Changing a minibinder against a cupin domain protein

The target is a cupin type-2 domain-containing protein. The site spans several of its beta strands and an adjoining stretch of loop and short helix, and the binder is a 94-residue miniprotein.

Target sequence: MLTPATVGSTSGFMGVAIVQPGDRIGEHYHPYSEEFVYVVCGELEVDLDGEPHPLRPEQGLMIPINMRHRFRNVGNVEARIVFHLGPLAPRPALGHVDTEGTDTVAAAPADRAQVRS

Starting binder: GKPLPDIELESEDNSPDVQRIKRILTRGRDLARKELPEGSSDNATIEIPDLNGISLRIIAKNFDAKKFYDFAVKKGLFSEDDPLINQVFWFLMV

Modelled complex:
């Protein structure tokens, strides 16, 4: 498993996030890490710099460093993703910047994030 | 009223580490319900398949992991240098 506790501690980490119908992982960005996501099941939308993109099973996504993202379960069944973040921030608190409730009118570079299946 | 934060840890492991994580999360939740002014509407379950050989499942409701972490450190529930708790929060801050 890829965890901060493994030998060579510069690697990222991998986990599973589970989102019930109507729930979300709120908008934030990672100042140090790219995030790779693979959809196991369910129907999600990811908002990338405020723009919704559908995510469906067997699709993958890379979210660049500093890109705002939100995951929303827009289906009627449980959604499950495998995620990996790396490289690590020096501390967990520095690696995550919550942006829910802030103005989302930012000029984001087009097409920096890519959804691939 | 604001939605109350909740966090539950599930594990088949009963080690001192698991019990310590559970106590910190439970105490922090109870304090946050009383003292943290902003609520959250974020709900997710995070599975940590291997944290030093321990499988964890954390069910978070109305829970802002970053605000919670900063609050709990300020309250002295754990040090920001705590290697076990920091590993948990790496995952919770996905």
């Amino acid at each position: 498993m890829l965890t901060p506790a493994t030998v060579g501690s510069t690697s990222g980490f991998m986990g599973v996030a589970i989102v019930q119908p109507g729930d979300r992982i709120g908008e934030h960005y990672h100042p140090y890490s790219e995030e790779f996501v693979y959809v196991v099941c369910g129907e999600l939308e990811v908002d990338l710099d405020g723009e919704p993109h559908p995510l469906r099973p067997e699709q993958g996504l890379m979210i660049p460093i500093n890109m705002r993202h939100r995951f929303r379960n827009v289906g009627n069944v449980e959604a499950r993703i495998v995620f990996h973040l790396g490289p690590l921030a020096p501390r967990p608190a520095l690696g995550h910047v919550d942006t829910e409730g802030t103005d989302t009118v930012a000029a984001a570079p087009a097409d920096r994030a890519q959804v691939r299946s | 009223g604001k939605p109350l934060p909740d966090i539950e840890l599930e594990s088949e492991d009963n080690s001192p580490d698991v019990q310590r994580i559970k106590r910190i999360l439970t105490r922090g939740r109870d304090l946050a319900r009383k003292e943290l002014p902003e609520g959250s509407s974020d709900n997710a379950t995070i599975e940590i398949p291997d944290l030093n050989g321990i499988s964890l499942r954390i069910i978070a409701k109305n829970f802002d992991a970053k605000k919670f972490y900063d609050f709990a450190v300020k309250k002295g529930l754990f040090s920001e240098d705590d290697p076990l708790i920091n590993q948990v929060f790496w995952f919770l801050m996905v």

None of these binders was made or assayed; all structures and outcomes are computed.

At the start, the binder's second strand pairs with the backbone of target V16, I18 and R24. Its third helix lies against target F13, F83 and the stretch from L88 to H96. Each candidate alters the baseline, meaning the best design so far, and is compared with it. Changes always refer to binder residues.

Candidate 1. D70E/E80L changes D70, a second-helix residue that grazes target A93, and E80, a loop residue salt-bridged to target R91. By the model, this candidate is less likely to bind, and the baseline stays. No reliable pose emerges. Leucine cannot form the salt bridge, which is a plausible cost, although D70E may contribute.

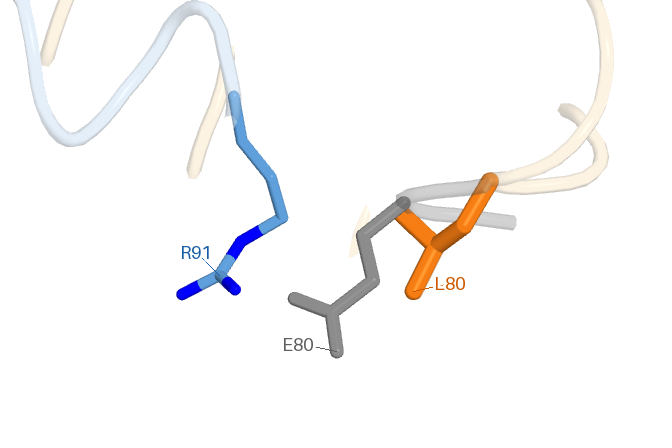
E80L beside target R91, with the old side chain gray, the new one orange and target residues blue, as in all close-ups. Dashes in these pictures mark polar contacts in a single prediction; some don't hold up in repeat predictions, and the text doesn't count them.

Candidate 2. M93R replaces a third-helix methionine that rests against target P92, A93 and H96 and hydrogen-bonds to H96 through its backbone. The model finds binding far less likely, so methionine stays. The binder cannot be placed with confidence. Arginine probably brings too much charge and length to a patch that suits a flexible, nonpolar side chain.

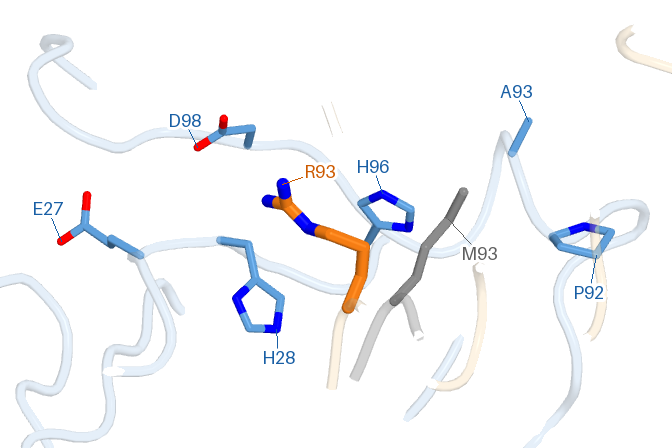
M93R among target H28, P92, A93, H96 and D98.

Candidate 3. In S41I/E47R, the original S41 hydrogen-bonds to target R24, while E47 pairs with the backbone of target V16, touches I18 and forms a salt bridge with R80. The candidate is predicted to be far less likely to bind and is dropped. Its pose is uncertain. Arginine would face a like charge at target R80, and isoleucine lacks serine's hydroxyl, so either change could be responsible.

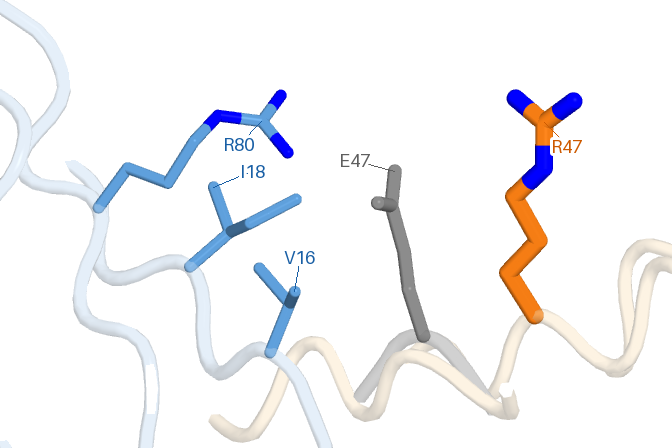
E47R laid onto the earlier design's pose, with target V16, I18 and R80.

Candidate 4. D64S/K67R alters the binder near target D98, where the loop residue D64 holds a like charge close by and K67 makes only glancing contact. This pair is more likely to bind, by the model, and becomes the baseline. S64 now hydrogen-bonds to target D98, while R67 remains at the margin. Trading repulsion for a hydrogen bond is the likeliest explanation, though neither change is tried alone.

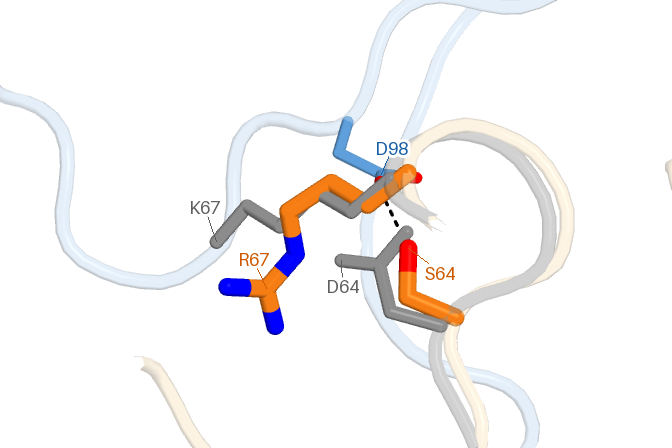
D64S and K67R beside target D98.

Candidate 5. A44V/I46M changes the pairing strand, where A44 sits against target I25 and I46 against target A17. Binding is less likely in the model, and neither change is kept. V44 still meets target I25, and M46 reaches F83 as well as A17. The new shapes may seat the strand less comfortably despite the added contact.

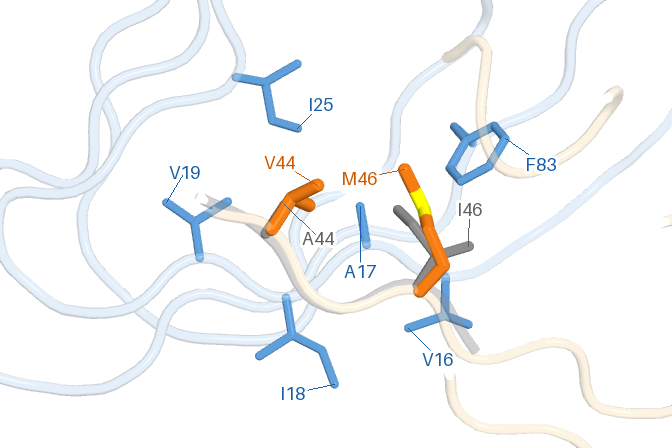
A44V and I46M with target V16 to V19, I25 and F83.

Candidate 6. I46L alone swaps the isoleucine resting on target A17 for its isomer. The model makes this candidate far less likely to bind, leaving the baseline as it is. Leucine touches target A17 and F83, as methionine does, so the contacts do not explain the drop. Both replacements lack isoleucine's branch next to the backbone, which may help hold a strand in shape.

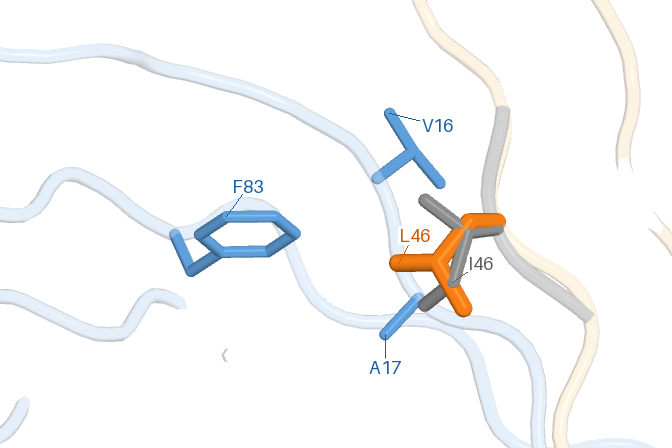
I46L near target V16, A17 and F83.

Candidate 7. T45Y replaces a strand threonine that lies against target I18 and pairs with its backbone. Predicted binding becomes far less likely, and threonine is retained. There is no dependable pose to inspect. A large ring in place of a compact, strand-favoring side chain may keep the backbones from meeting closely.

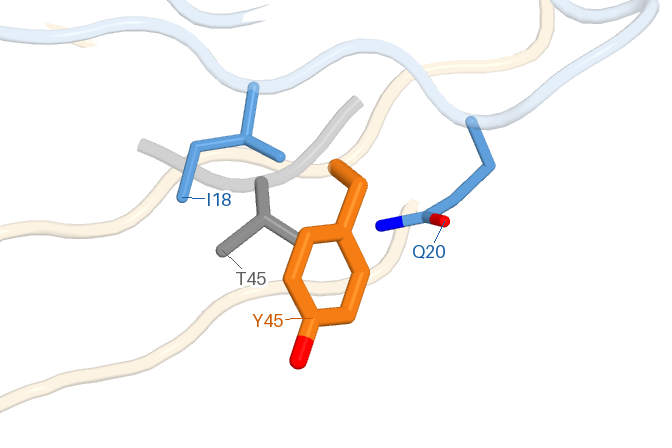
T45Y with target I18 and Q20.

Candidate 8. N86V changes a third-helix asparagine that leans on target P92. By the model, the candidate is about as likely to bind as the baseline, and it is not carried forward. Valine keeps that contact. Elsewhere, binder V94 gains contact with target A17 and I25, while binder M93 loses its backbone hydrogen bond to target H96, so the shifts may offset each other.

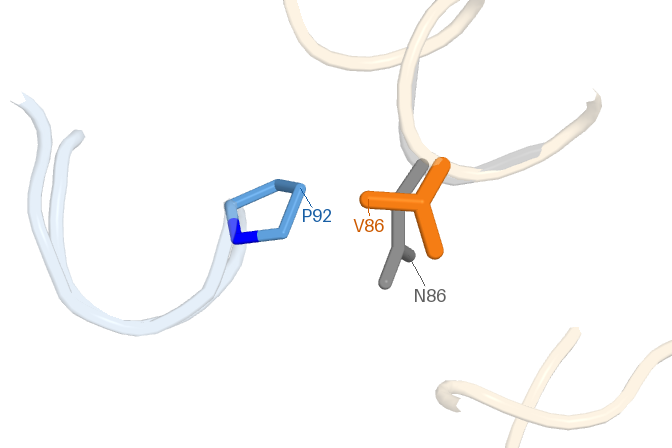
N86V beside target P92.

Candidate 9. E47S/S64A shortens both E47, which lies along target V16 and I18 and is salt-bridged to R80, and S64, which hydrogen-bonds to target D98. The result is far less likely to bind, by the model, and is set aside. No trustworthy pose is found. Serine cannot supply the salt bridge, nor alanine the side-chain hydrogen bond, and either loss could matter.

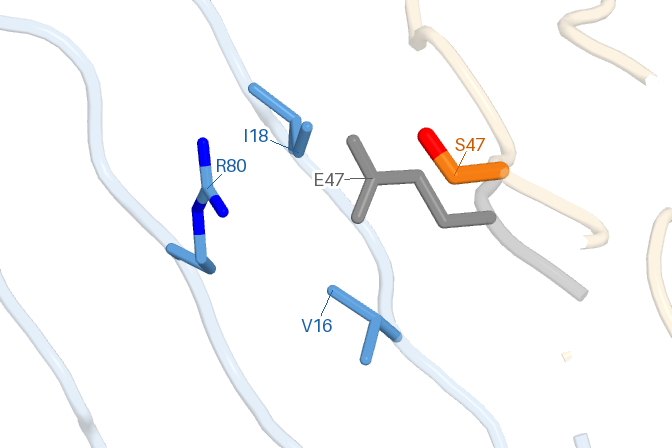
E47S with target V16, I18 and R80.

Candidate 10. N52L/E80W alters two loop residues: N52 has no lasting contact with the target, and E80 rests against target R91 in the current baseline. The model rates binding far less likely, so both are retained. The pose is unresolved. As in candidate 1, an acid near target R91 becomes hydrophobic, which suggests that the charge is useful, but a second change clouds both cases.

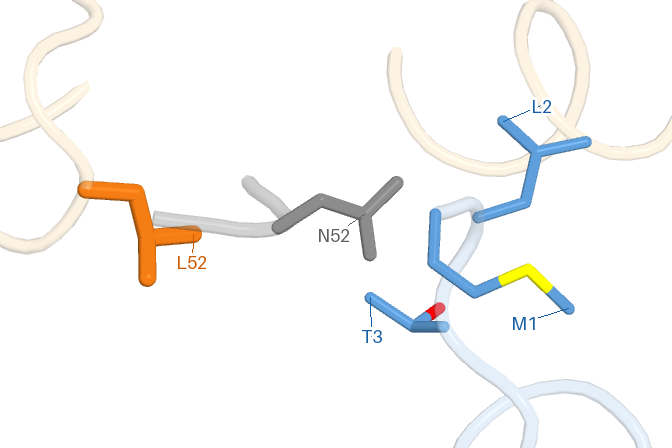
N52L laid onto the earlier design's pose, with target M1, L2 and T3.

Candidate 11. W90Y replaces a third-helix tryptophan nestled among target F13, L88, A89, R91 and P92. With tyrosine, the design is predicted to be more likely to bind, and it becomes the baseline. Y90 keeps most of that packing and adds hydrogen bonds to the backbone of target A89 and P90. Binder F89 also reaches target P92, while binder K66 loses contact with target H96. Tyrosine seems to suit a pocket that offers nonpolar surface for a ring and exposed backbone for a hydroxyl.

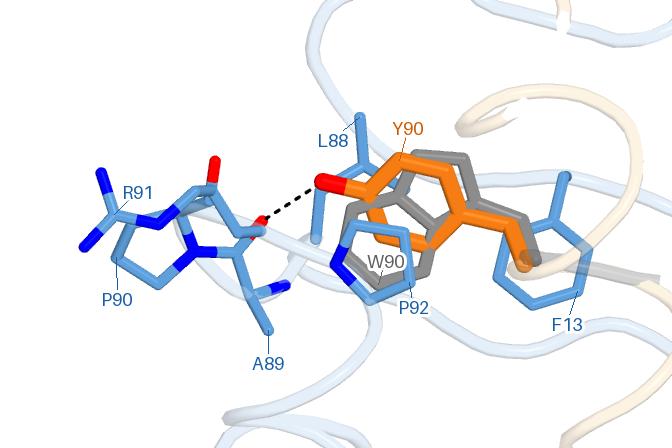
W90Y among target F13 and L88 to P92.

Candidate 12. M93Y puts a ring where methionine lies against target P92, A93 and H96. This design is less likely to bind, by the model, and is not kept. Y93 still touches target P92 and H96 but loses A93 and the backbone hydrogen bond to H96. Binder E47, F89 and F91 also lose some packing, although binder K66 and V94 gain contacts. Together with M93R, this suggests a space that fits methionine better than larger, more polar side chains.

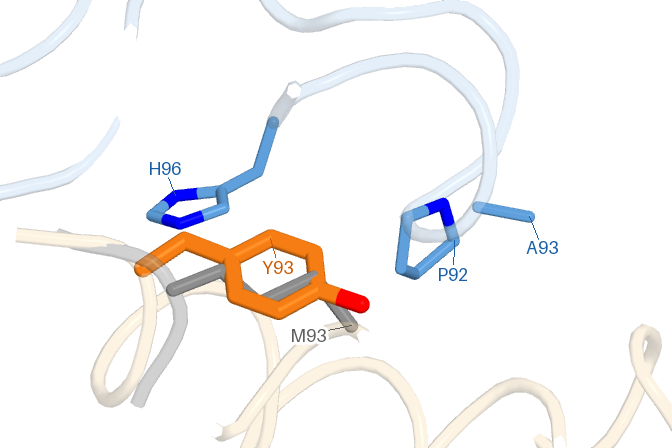
M93Y with target P92, A93 and H96.

Candidate 13. L51H changes a loop leucine that only brushes target T6. The modelled likelihood of binding is essentially unchanged, and the baseline keeps leucine. Histidine makes similarly faint contact, now with target M1. The position probably lies too far toward the rim for this swap to matter.

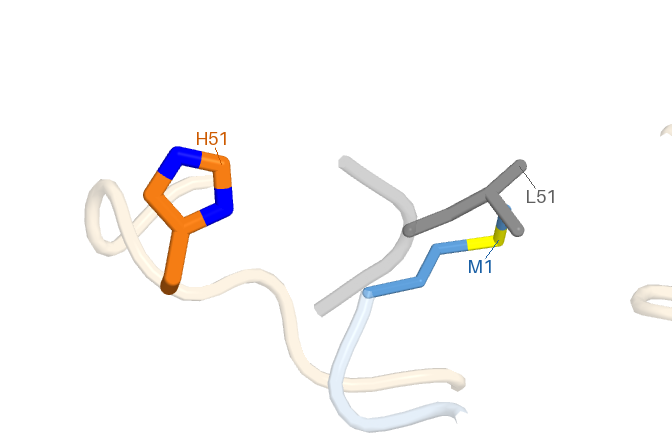
L51H near target M1, with the old binder laid onto the new pose.

Candidate 14. D42S/N43T alters the start of the pairing strand. Binder D42 forms a salt bridge with target R24 and a hydrogen bond to the G26 backbone, and sits near the like charge of E100. Binder N43 hydrogen-bonds to target D23 and pairs with the R24 backbone. The model finds this candidate more likely to bind, and both changes enter the baseline. S42 keeps the bond to target G26 and touches I25, while T43 keeps the backbone pairing and still rests on target D23. Binder S40 now meets target E100. The salt bridge and the bond to D23 disappear, as do binder S41's bond to target R24 and binder F91's contact with target F83. Relief of repulsion and threonine's preference for strands may outweigh these losses, but their shares cannot be separated.

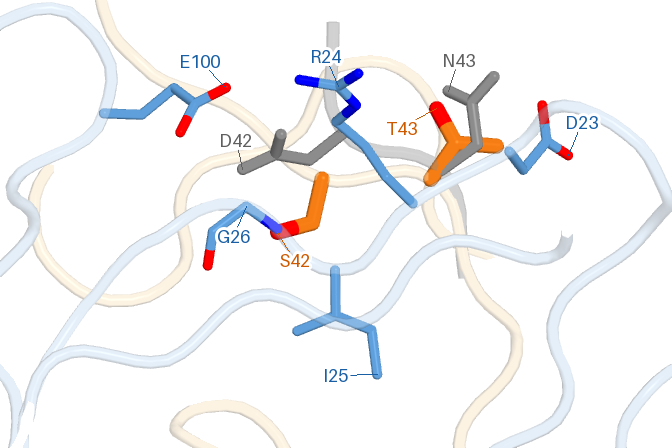
D42S and N43T with target D23 to G26 and E100.

Candidate 15. N52I/K66W replaces N52, which has no stable partner on the target, and the second-helix residue K66, which in this baseline lies against target A93 and H96. Binding is far less likely by the model, and the baseline holds. The prediction settles on no clear pose. Tryptophan may crowd the target around H96, but both candidates with a hydrophobic residue at binder position 52 fare poorly, so that change is also suspect.

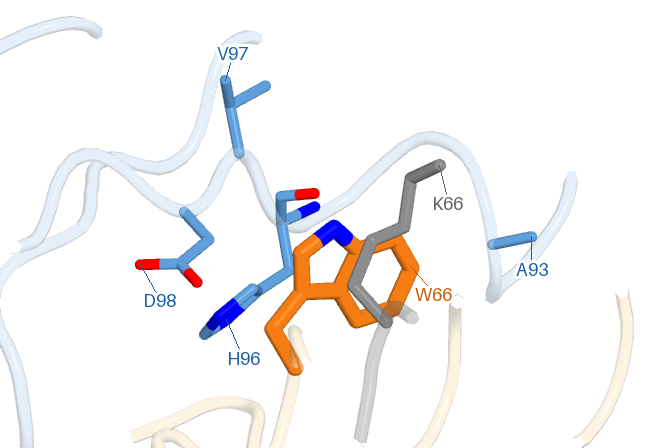
K66W with target A93, H96, V97 and D98.

Candidate 16. Y90I replaces the tyrosine that contacts target F13, L88, R91 and P92 and hydrogen-bonds to the backbone of A89 and P90. The model judges it less likely to bind, and tyrosine stays. Isoleucine touches only target F13 and P92, the hydrogen bonds vanish, and binder F89 loses contact with P92. It appears too short to fill the pocket as either aromatic residue does.

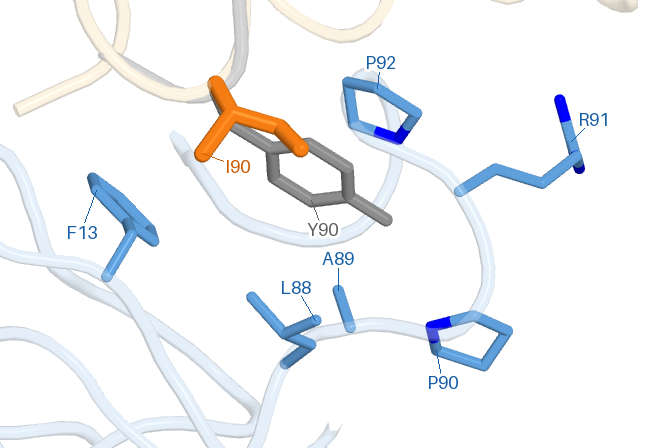
Y90I among target F13 and L88 to P92.

The best design overall is candidate 14, which carries D42S/N43T/D64S/K67R/W90Y. By the model, it is far more likely to bind than the starting design, and its interface is predicted with confidence.

Final binder: GKPLPDIELESEDNSPDVQRIKRILTRGRDLARKELPEGSSSTATIEIPDLNGISLRIIAKNFSAKRFYDFAVKKGLFSEDDPLINQVFYFLMV

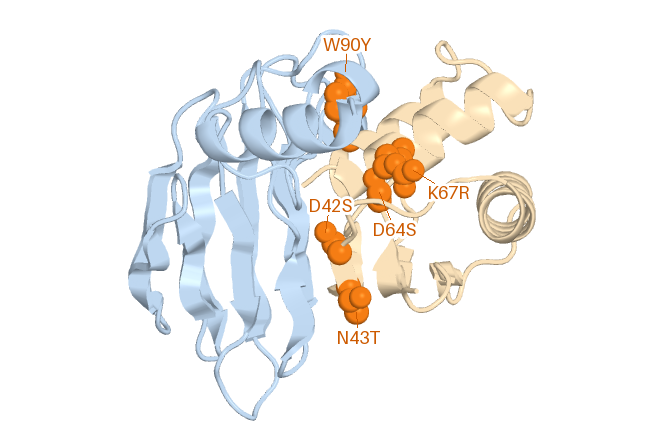
The whole final complex, with the target pale blue, the binder pale orange and side chains that differ from the start as orange spheres.

The predictions favor a binder strand that pairs with target V16, I18 and R24 and carries compact or beta-branched side chains: S42, T43, A44, T45 and I46. They disfavor tyrosine at binder position 45 and even leucine at 46. An acid at binder position 47, facing target R80, appears worth keeping, as does one at 80 near target R91. Near target D98 and E100, small neutral polar residues at binder positions 64 and 42 seem preferable to aspartate. These lessons about charge all rest on paired changes.

On the binder's third helix, the predictions favor tyrosine at 90, where it both packs and bonds to the target backbone, and methionine at 93 against target P92, A93 and H96. Binder positions 51 and 86 tolerate the swaps tried. The changes to avoid, by the model, are losing the ring at 90, placing arginine or tyrosine at 93 and, less certainly, adding hydrophobic bulk at 41, 52, 66 or 80.